# Binding the Ribonuclease P Protein Component from Limnobacter

The target is the ribonuclease P protein component from Limnobacter.

Target sequence: MAKTDRLMLHALFQDTPPQFGILIPKRLAKRAVDRNALKRLIRNACHDTLGNYQGKFLVRLSKPVKAVGHSDRAAWWTELQQLFSDLARRAPSQR

Starting design, a 65-residue minibinder: MKKYYEKIKKLFGKKAKKFTSIFKKKLKKIISEEELKEFADVFVEALKEDLDEDDIIDAFKDIFN

Co-folded model of the target and the binder:
């Protein structure tokens, strides 16, 4: 399990194609538009980075978020890359 | 197998029983015991933090199709 300021990653490394789940609690992101925007960002980052690993992964929002606008995208992307940065060390990654 | 259910039951008593029942009905068909082990912390957090049960189920459906 990895974490950043606002996110947590639960990883199960196994011999399967990568599959991703996203958990954004309504208490932490109350507006549906913000939850959907964050899901899109997370989904894109998962495909970009976690697609290189085999297993099942869940990304979870762990702190409150007021709004997710266009100007927030770069910061979220950077945080997602930080969240994924430990995977190379943690993955068995061999066959 | 039931090792992670017992851990959840010890921590949460009656609430764990209800959550475990919903889990068995909806998630056991699509999640293995190994997969449950890795994601057990999510269920513990759900009981502690009163996370939305539907959001948890939806997230696991995305993982396991």

Every structure and every verdict on binding below comes from computer prediction; nothing here was measured in a laboratory.

## Trial 1

The replacement is E to Y at position 49, near the end of the binder's helix 3. In the starting design, the backbone of E49 hydrogen-bonds to the target's R27. How does this variant fare against the target compared with the best design so far?

Prediction: It fares worse, so the starting design stands. The model doesn't place the variant reliably, so Y49 has no contacts to report. A likely reason is charge: tyrosine gives up glutamate's negative charge beside a basic arginine.

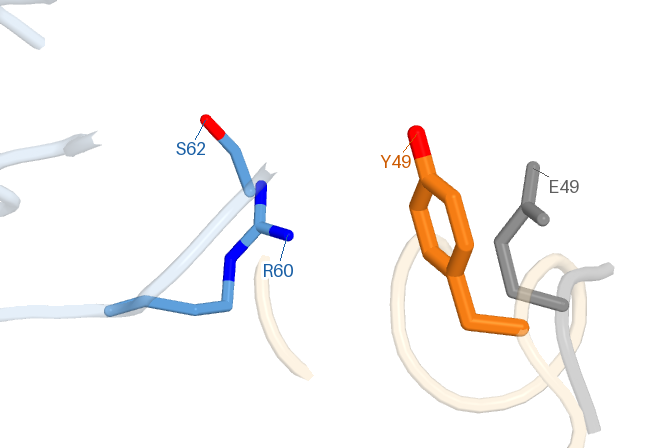
Close-up of E to Y at position 49, with the old side chain gray, the new one orange, and the target's R60 and S62 blue. Throughout, dashed lines are the polar contacts of just the one model drawn; some don't hold up in repeat predictions, and the text doesn't count them.

## Trial 2

The replacement is E to L at position 35, on helix 3. E35 packs against the target's L12 and forms a salt bridge with its K56. What is the binding consequence of this variant?

Prediction: Reduced binding; the best design so far is unchanged. Again no dependable placement emerges for the new side chain. Leucine could still suit L12, but it is uncharged and cannot pair with K56, which probably accounts for the loss.

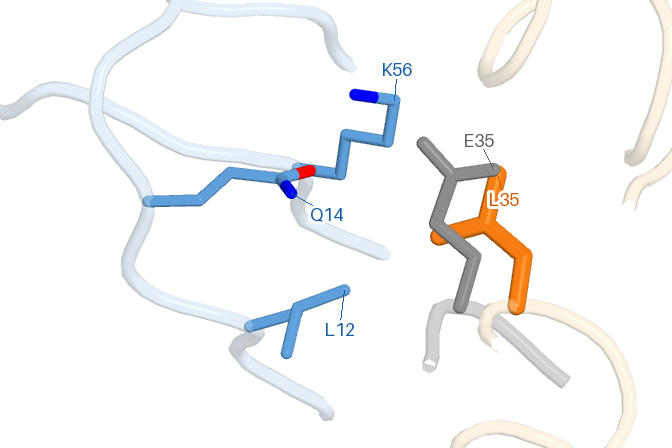
Close-up of E to L at position 35, with the target's L12, Q14 and K56.

## Trial 3

The replacement is V to A at position 42, in the middle of helix 3, where V42 packs against the target's H10. Is it correct to say that this variant outperforms the best design so far?

Prediction: Correct; it outperforms it, and A42 is carried forward. A42 still touches H10. Elsewhere, the binder's F43 now packs on L23, E35 reaches Q14, and the backbone of E38 bonds to H10, while the backbone bonds from E49 to R27 and from I63 to Q19 disappear. The smaller side chain may let the helix settle better, though such mixed changes don't prove it.

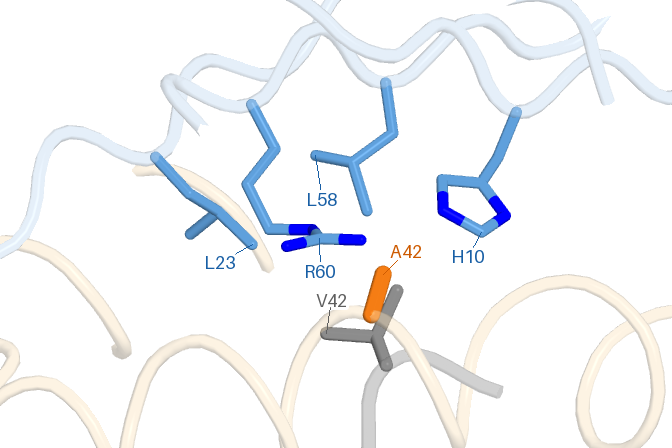
Close-up of V to A at position 42, with the target's H10, L23, L58 and R60.

## Trial 4

Four replacements come together: E to D at position 34, F to M at 39 and E to A at 45, all on helix 3, and A to M at 59 on helix 4. E34 packs on the target's L12; F39 spans H10, L12, K56 and L58; E45 grazes R60; A59 packs on L23. Where does this variant stand relative to the best design so far?

Prediction: Far behind it in binding, so none of the four is kept. The new contacts can't be read with confidence. Losing the aromatic ring of F39 is one plausible cause, but the trial cannot separate it from the other three changes.

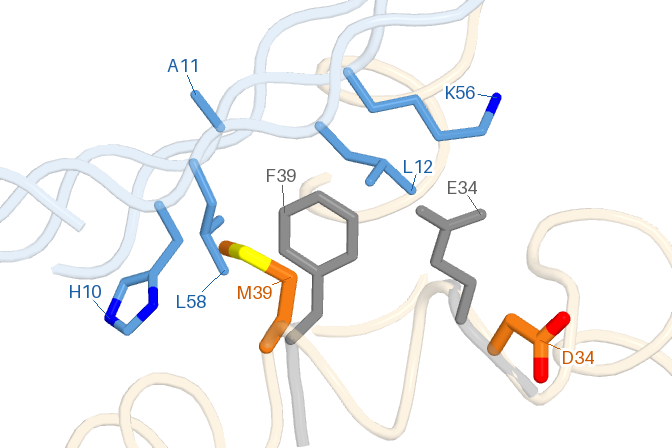
Close-up of F to M at position 39 and E to D at position 34, the variant laid onto the earlier design's pose, with the target's H10, A11, L12, K56 and L58.

## Trial 5

Two neighbors on helix 3 change: D to E at position 41 and A to T at position 42. D41 has no lasting contact with the target, while A42 packs on H10. Is binding to the target worse or better with this pair?

Prediction: Much worse, and the best design so far remains. No trustworthy pose shows what E41 or T42 would touch. Threonine is bulkier and more polar than alanine, which may not suit this spot, but the pair was never split.

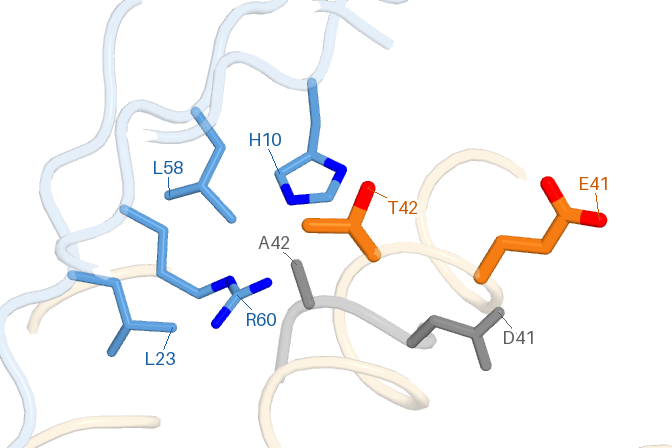
Close-up of A to T at position 42 and D to E at position 41, with the target's H10, L23, L58 and R60.

## Trial 6

The replacements are E to I at position 35 and F to L at 43 on helix 3, D to F at 52 in the following loop, and I to V at 63 on helix 4. E35 contacts the target's L12, Q14 and K56, including a salt bridge with K56. F43 packs on L23 and L58, D52 on K26, and I63 on F20, with a backbone hydrogen bond to K56. What happens to affinity for the target?

Prediction: Affinity falls sharply, and all four are dropped. The variant's interface is too uncertain to describe. Two negative charges near lysines are gone, a likely handicap, although the two trimmed hydrophobic residues could matter as well.

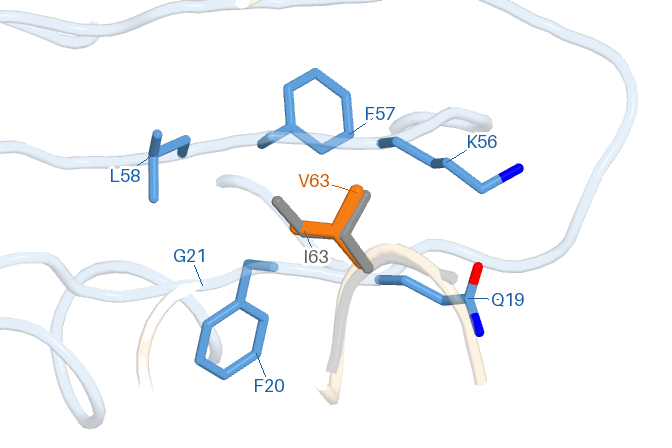
Close-up of I to V at position 63, with the target's Q19, F20, G21, K56, F57 and L58.

## Trial 7

The replacement is E to Y at position 34, on helix 3, where E34 packs on the target's L12. How does this variant fare compared with the best design so far?

Prediction: It fares about equally, so the earlier design is retained. Y34 makes no steady contact. Nearby, L36 now packs on L12 and E38 gains contact with H10, while E35 loses L12 and Q14. These gains and losses may roughly cancel, suggesting that position 34 tolerates change.

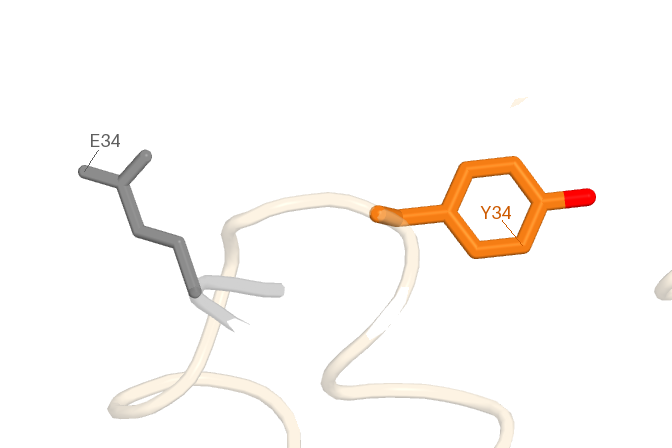
Close-up of E to Y at position 34, the old binder laid onto the new pose, with no target residue close enough to be drawn.

## Trial 8

The replacements are E to Q at position 38, F to V at 39 and E to I at 49 on helix 3, and I to Q at 63 on helix 4. E38 packs on the target's A11 and its backbone bonds to H10; F39 covers H10, L12, K56 and L58; E49 packs on P25 and L28 and pairs backbone to backbone with R27; I63 packs on F20 and its backbone bonds to K56. What is the binding consequence?

Prediction: Strongly reduced binding; nothing is carried forward. No new contacts can be assigned. Polar glutamine is probably a poor substitute for isoleucine against F20, yet any of the four could share the blame.

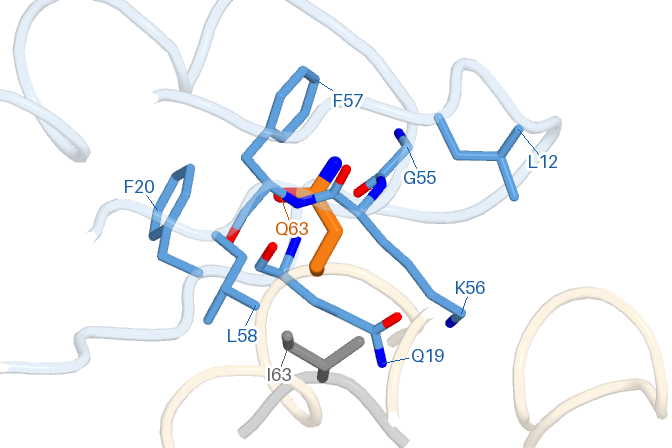
Close-up of I to Q at position 63, the variant laid onto the earlier design's pose, with the target's L12, Q19, F20, G55, K56, F57 and L58.

## Trial 9

The replacements are E to D at position 49, near the end of helix 3, and L to A at position 51, in the loop after it. E49 packs on the target's P25 and L28 and shares a backbone-to-backbone hydrogen bond with R27. L51 packs on L23, I24 and P25. Is it correct to say that this variant outperforms the best design so far?

Prediction: Correct; it does, and both replacements are carried forward. D49 keeps its earlier contacts and adds a salt bridge with R27, while A51 keeps only P25. The new charge pairing may outweigh the lost packing, though the two edits were not tested apart.

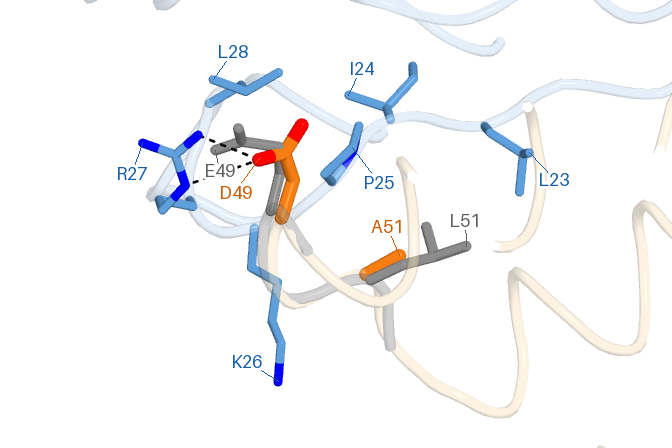
Close-up of E to D at position 49 and L to A at position 51, with the target's L23, I24, P25, K26, R27 and L28.

## Trial 10

The replacements are E to R at position 45 and A to V at 46 on helix 3, D to N at 55 on helix 4, and F to Y at 64 near the end of the chain. E45 packs on the target's R60, A46 on L23 and F64 on K56; D55 forms a salt bridge with K39. Where does this variant stand relative to the best design so far?

Prediction: Far behind it in binding, so the design is unchanged. The model settles on no clear interface. Arginine at 45 would put like charges near each other, and asparagine at 55 cannot form a salt bridge; both are plausible causes, neither isolated.

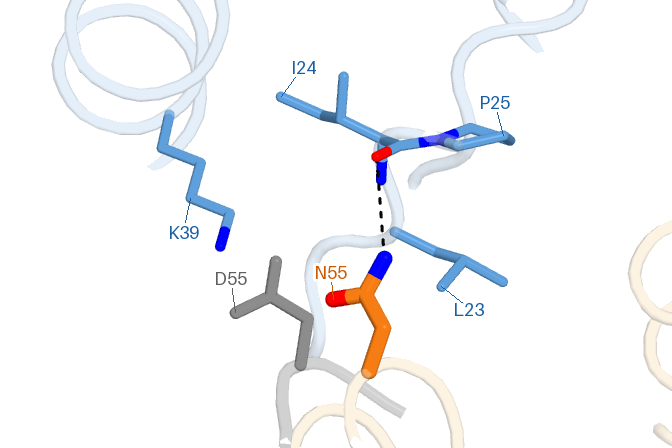
Close-up of D to N at position 55, with the target's L23, I24, P25 and K39.

## Trial 11

The replacements are E to Q at position 35 and F to L at 43 on helix 3, D to S at 50 in the loop, and D to N at 55 on helix 4. E35 contacts the target's L12, Q14 and K56, with a salt bridge to K56; F43 packs on L23 and L58; D50 pairs backbone to backbone with K26; D55 forms a salt bridge with K39. Is binding worse or better?

Prediction: Worse, and the best design so far stays. Q35 scarcely meets K56, L43 has no steady contact, and S50 only skims P25, K26 and R27. N55 bonds instead to the backbones of I22 and I24. Lost charge pairing with two lysines fits the result, but the group hides each edit's share.

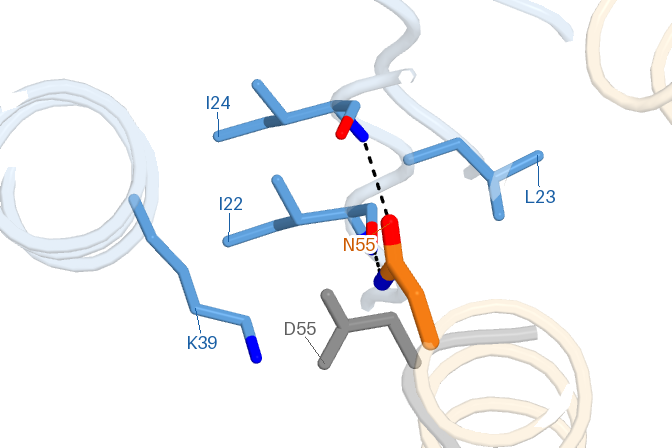
Close-up of D to N at position 55, with the target's I22, L23, I24 and K39.

## Trial 12

The replacements are E to K at position 38, F to Y at 39 and A to L at 46 on helix 3, and A to V at 51 in the loop. E38 packs on the target's A11, its side chain bonds to A11's backbone, and its own backbone bonds to H10. F39 packs on H10, L12, K56 and L58, A46 on L23, and A51 on P25. What happens to affinity for the target?

Prediction: Affinity falls steeply; none is kept. K38 touches only L12. Y39 keeps L12 and bonds to K56's backbone, but no longer packs on H10 or L58. L46 and V51 actually gain contacts, so extra touching alone doesn't rescue the variant. The shrunken hydrophobic contact at 39 may contribute.

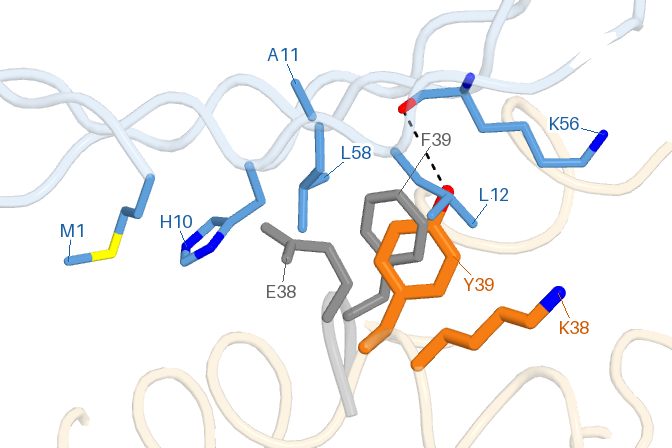
Close-up of F to Y at position 39 and E to K at position 38, with the target's M1, H10, A11, L12, K56 and L58.

## Trial 13

The replacements are E to L at position 35 and E to D at 45 on helix 3, and A to F at 59 and I to M at 63 on helix 4. E35 contacts the target's L12, Q14 and K56, including the salt bridge; E45 packs on R60; A59 packs on L23; I63 packs on G21, K56 and L58, with a backbone bond to K56. How does this variant fare?

Prediction: It fares far worse, so the best design so far holds. L35 keeps only L12, D45 hardly meets R60, and M63 keeps only K56. F59 shifts to F20, G21 and F57. The missing salt bridge at 35 is a reasonable suspect, but not an isolated one.

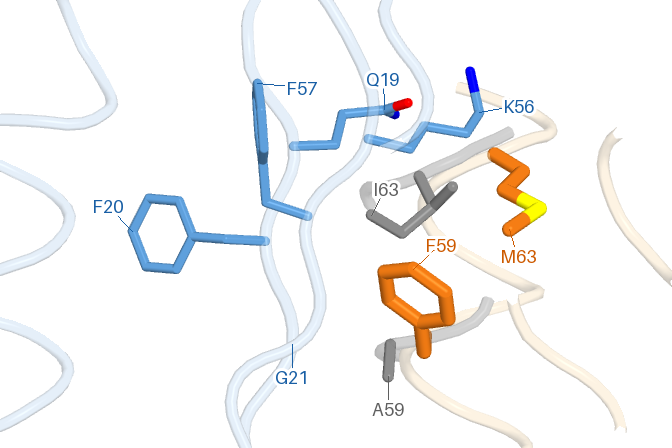
Close-up of I to M at position 63 and A to F at position 59, the old binder laid onto the new pose, with the target's Q19, F20, G21, K56 and F57.

## Trial 14

The replacements are E to D at position 38, F to Y at 43 and D to N at 49 on helix 3, and N to S at 65, the chain's last residue. E38 contacts the target's H10 and A11; F43 packs on L23 and L58; D49 packs on P25, R27 and L28, with a salt bridge and a backbone pairing to R27; N65 just reaches Q19. What is the binding consequence?

Prediction: Reduced binding; all four are set aside. D38 only brushes H10, and Y43 keeps both its contacts. N49 retains the backbone pairing but loses the salt bridge, as an uncharged side chain must. S65 gains a backbone bond to Q19. The lost charge at 49 may explain part of the decline.

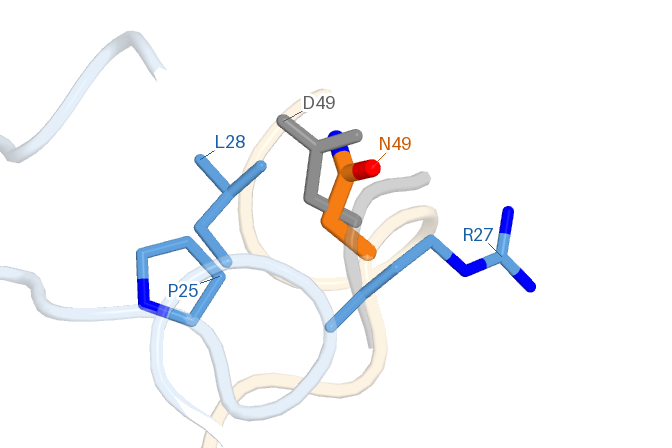
Close-up of D to N at position 49, with the target's P25, R27 and L28.

## Trial 15

The replacements are K to I at position 9 on helix 1, L to F at 47 on helix 3, and I to A at 56 and D to N at 62 on helix 4. K9 and L47 have no steady target contact; I56 lightly touches the target's L23, and D62 lightly touches Q19, F20 and G21. Does this variant outperform the best design so far?

Prediction: Yes; it binds better, and all four are carried forward. I9 and F47 still make no steady contact, A56 still grazes L23, and N62 grazes Q19 and F20. A59 newly packs on G21. These small differences don't explain the gain, which may lie within the binder itself.

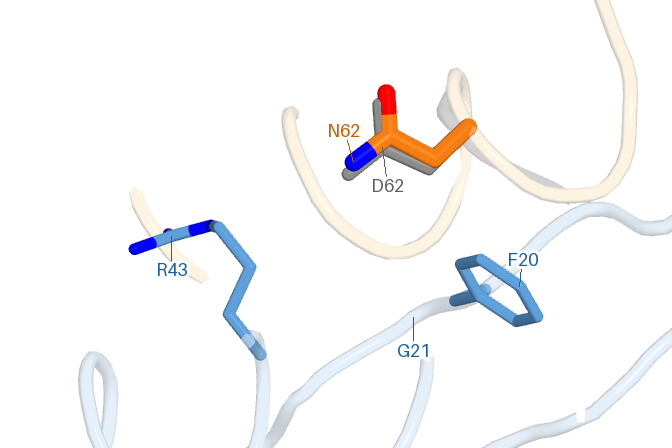
Close-up of D to N at position 62, with the target's F20, G21 and R43.

## Trial 16

The replacements are K to F at position 3 and Y to A at 5 on helix 1, and L to A at 36 and E to V at 38 on helix 3. The first three residues have no steady target contact. E38 packs on the target's A11, its side chain bonds to A11's backbone, and its backbone bonds to H10. Where does this variant stand?

Prediction: Ahead of the best design so far in binding, and all four are carried forward. V38 gives up those contacts and packs on L12, a hydrophobic match that may help. A42 gains L58, and N62 bonds to F20's backbone, while A51, A59 and F64 each lose a contact. The other three edits still make no steady contact, and their share is unknown.

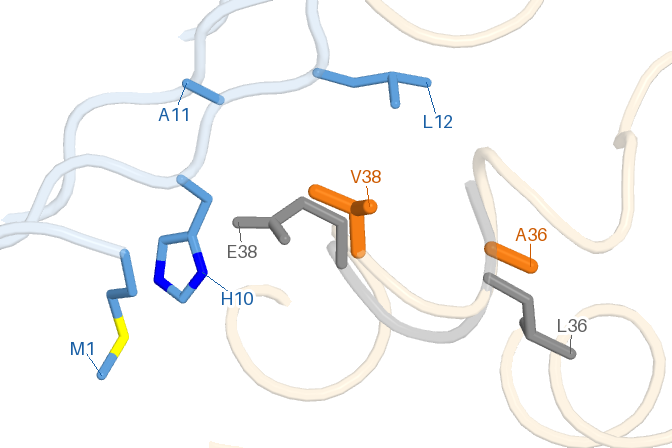
Close-up of E to V at position 38 and L to A at position 36, with the target's M1, H10, A11 and L12.

## The overall best design

The trial 16 design is the overall best, predicted to bind far better than the starting design. It combines the replacements kept from trials 3, 9, 15 and 16.

Final design: MKFYAEKIIKLFGKKAKKFTSIFKKKLKKIISEEEAKVFADAFVEAFKDDADEDDAIDAFKNIFN

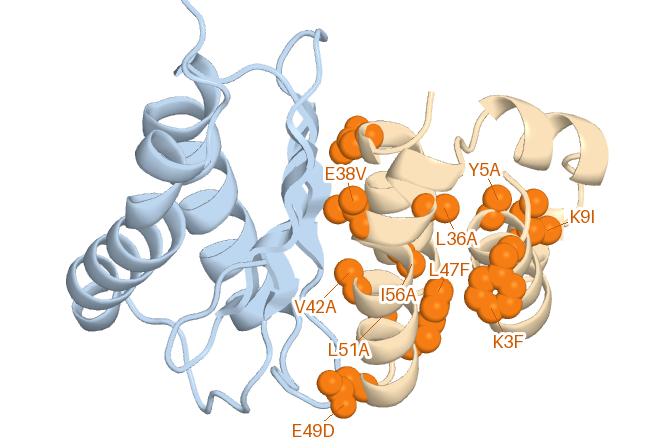
The whole final complex, with the target pale blue, the binder pale orange, and the side chains that differ from the start shown as orange spheres.

## What this target wants from a binder

The predictions favor a helix 3 that combines hydrophobic and acidic side chains. F39 and F43 cover the target's H10, L12, L23, K56 and L58 between them; every substitute tried at either position sat in a losing group, so keeping phenylalanine is sensible though not proven. Alanine at 42 is favored over valine by a single-edit trial. Valine at 38 suits L12 in the final design, but it arrived with three other edits.

Acidic residues are favored opposite the target's basic ones. E35 pairs with K56, and replacing it with leucine alone is predicted to hurt. D49 pairs with R27; tyrosine in place of the earlier glutamate is also predicted to hurt. D55 facing K39 and E45 near R60 look worth keeping, on grouped evidence only. Position 34 seems more forgiving, since tyrosine there changes little.

On helix 4, I63 offers a hydrophobic contact to G21, K56 and L58, and A59 a small one to L23. Their substitutes all lost, always in company.

The predictions advise against removing negative charge near K56 or R27, and against adding positive charge near R60. They also advise against judging an edit by contact count alone: some losing variants gained contacts, and some winning edits never touched the target.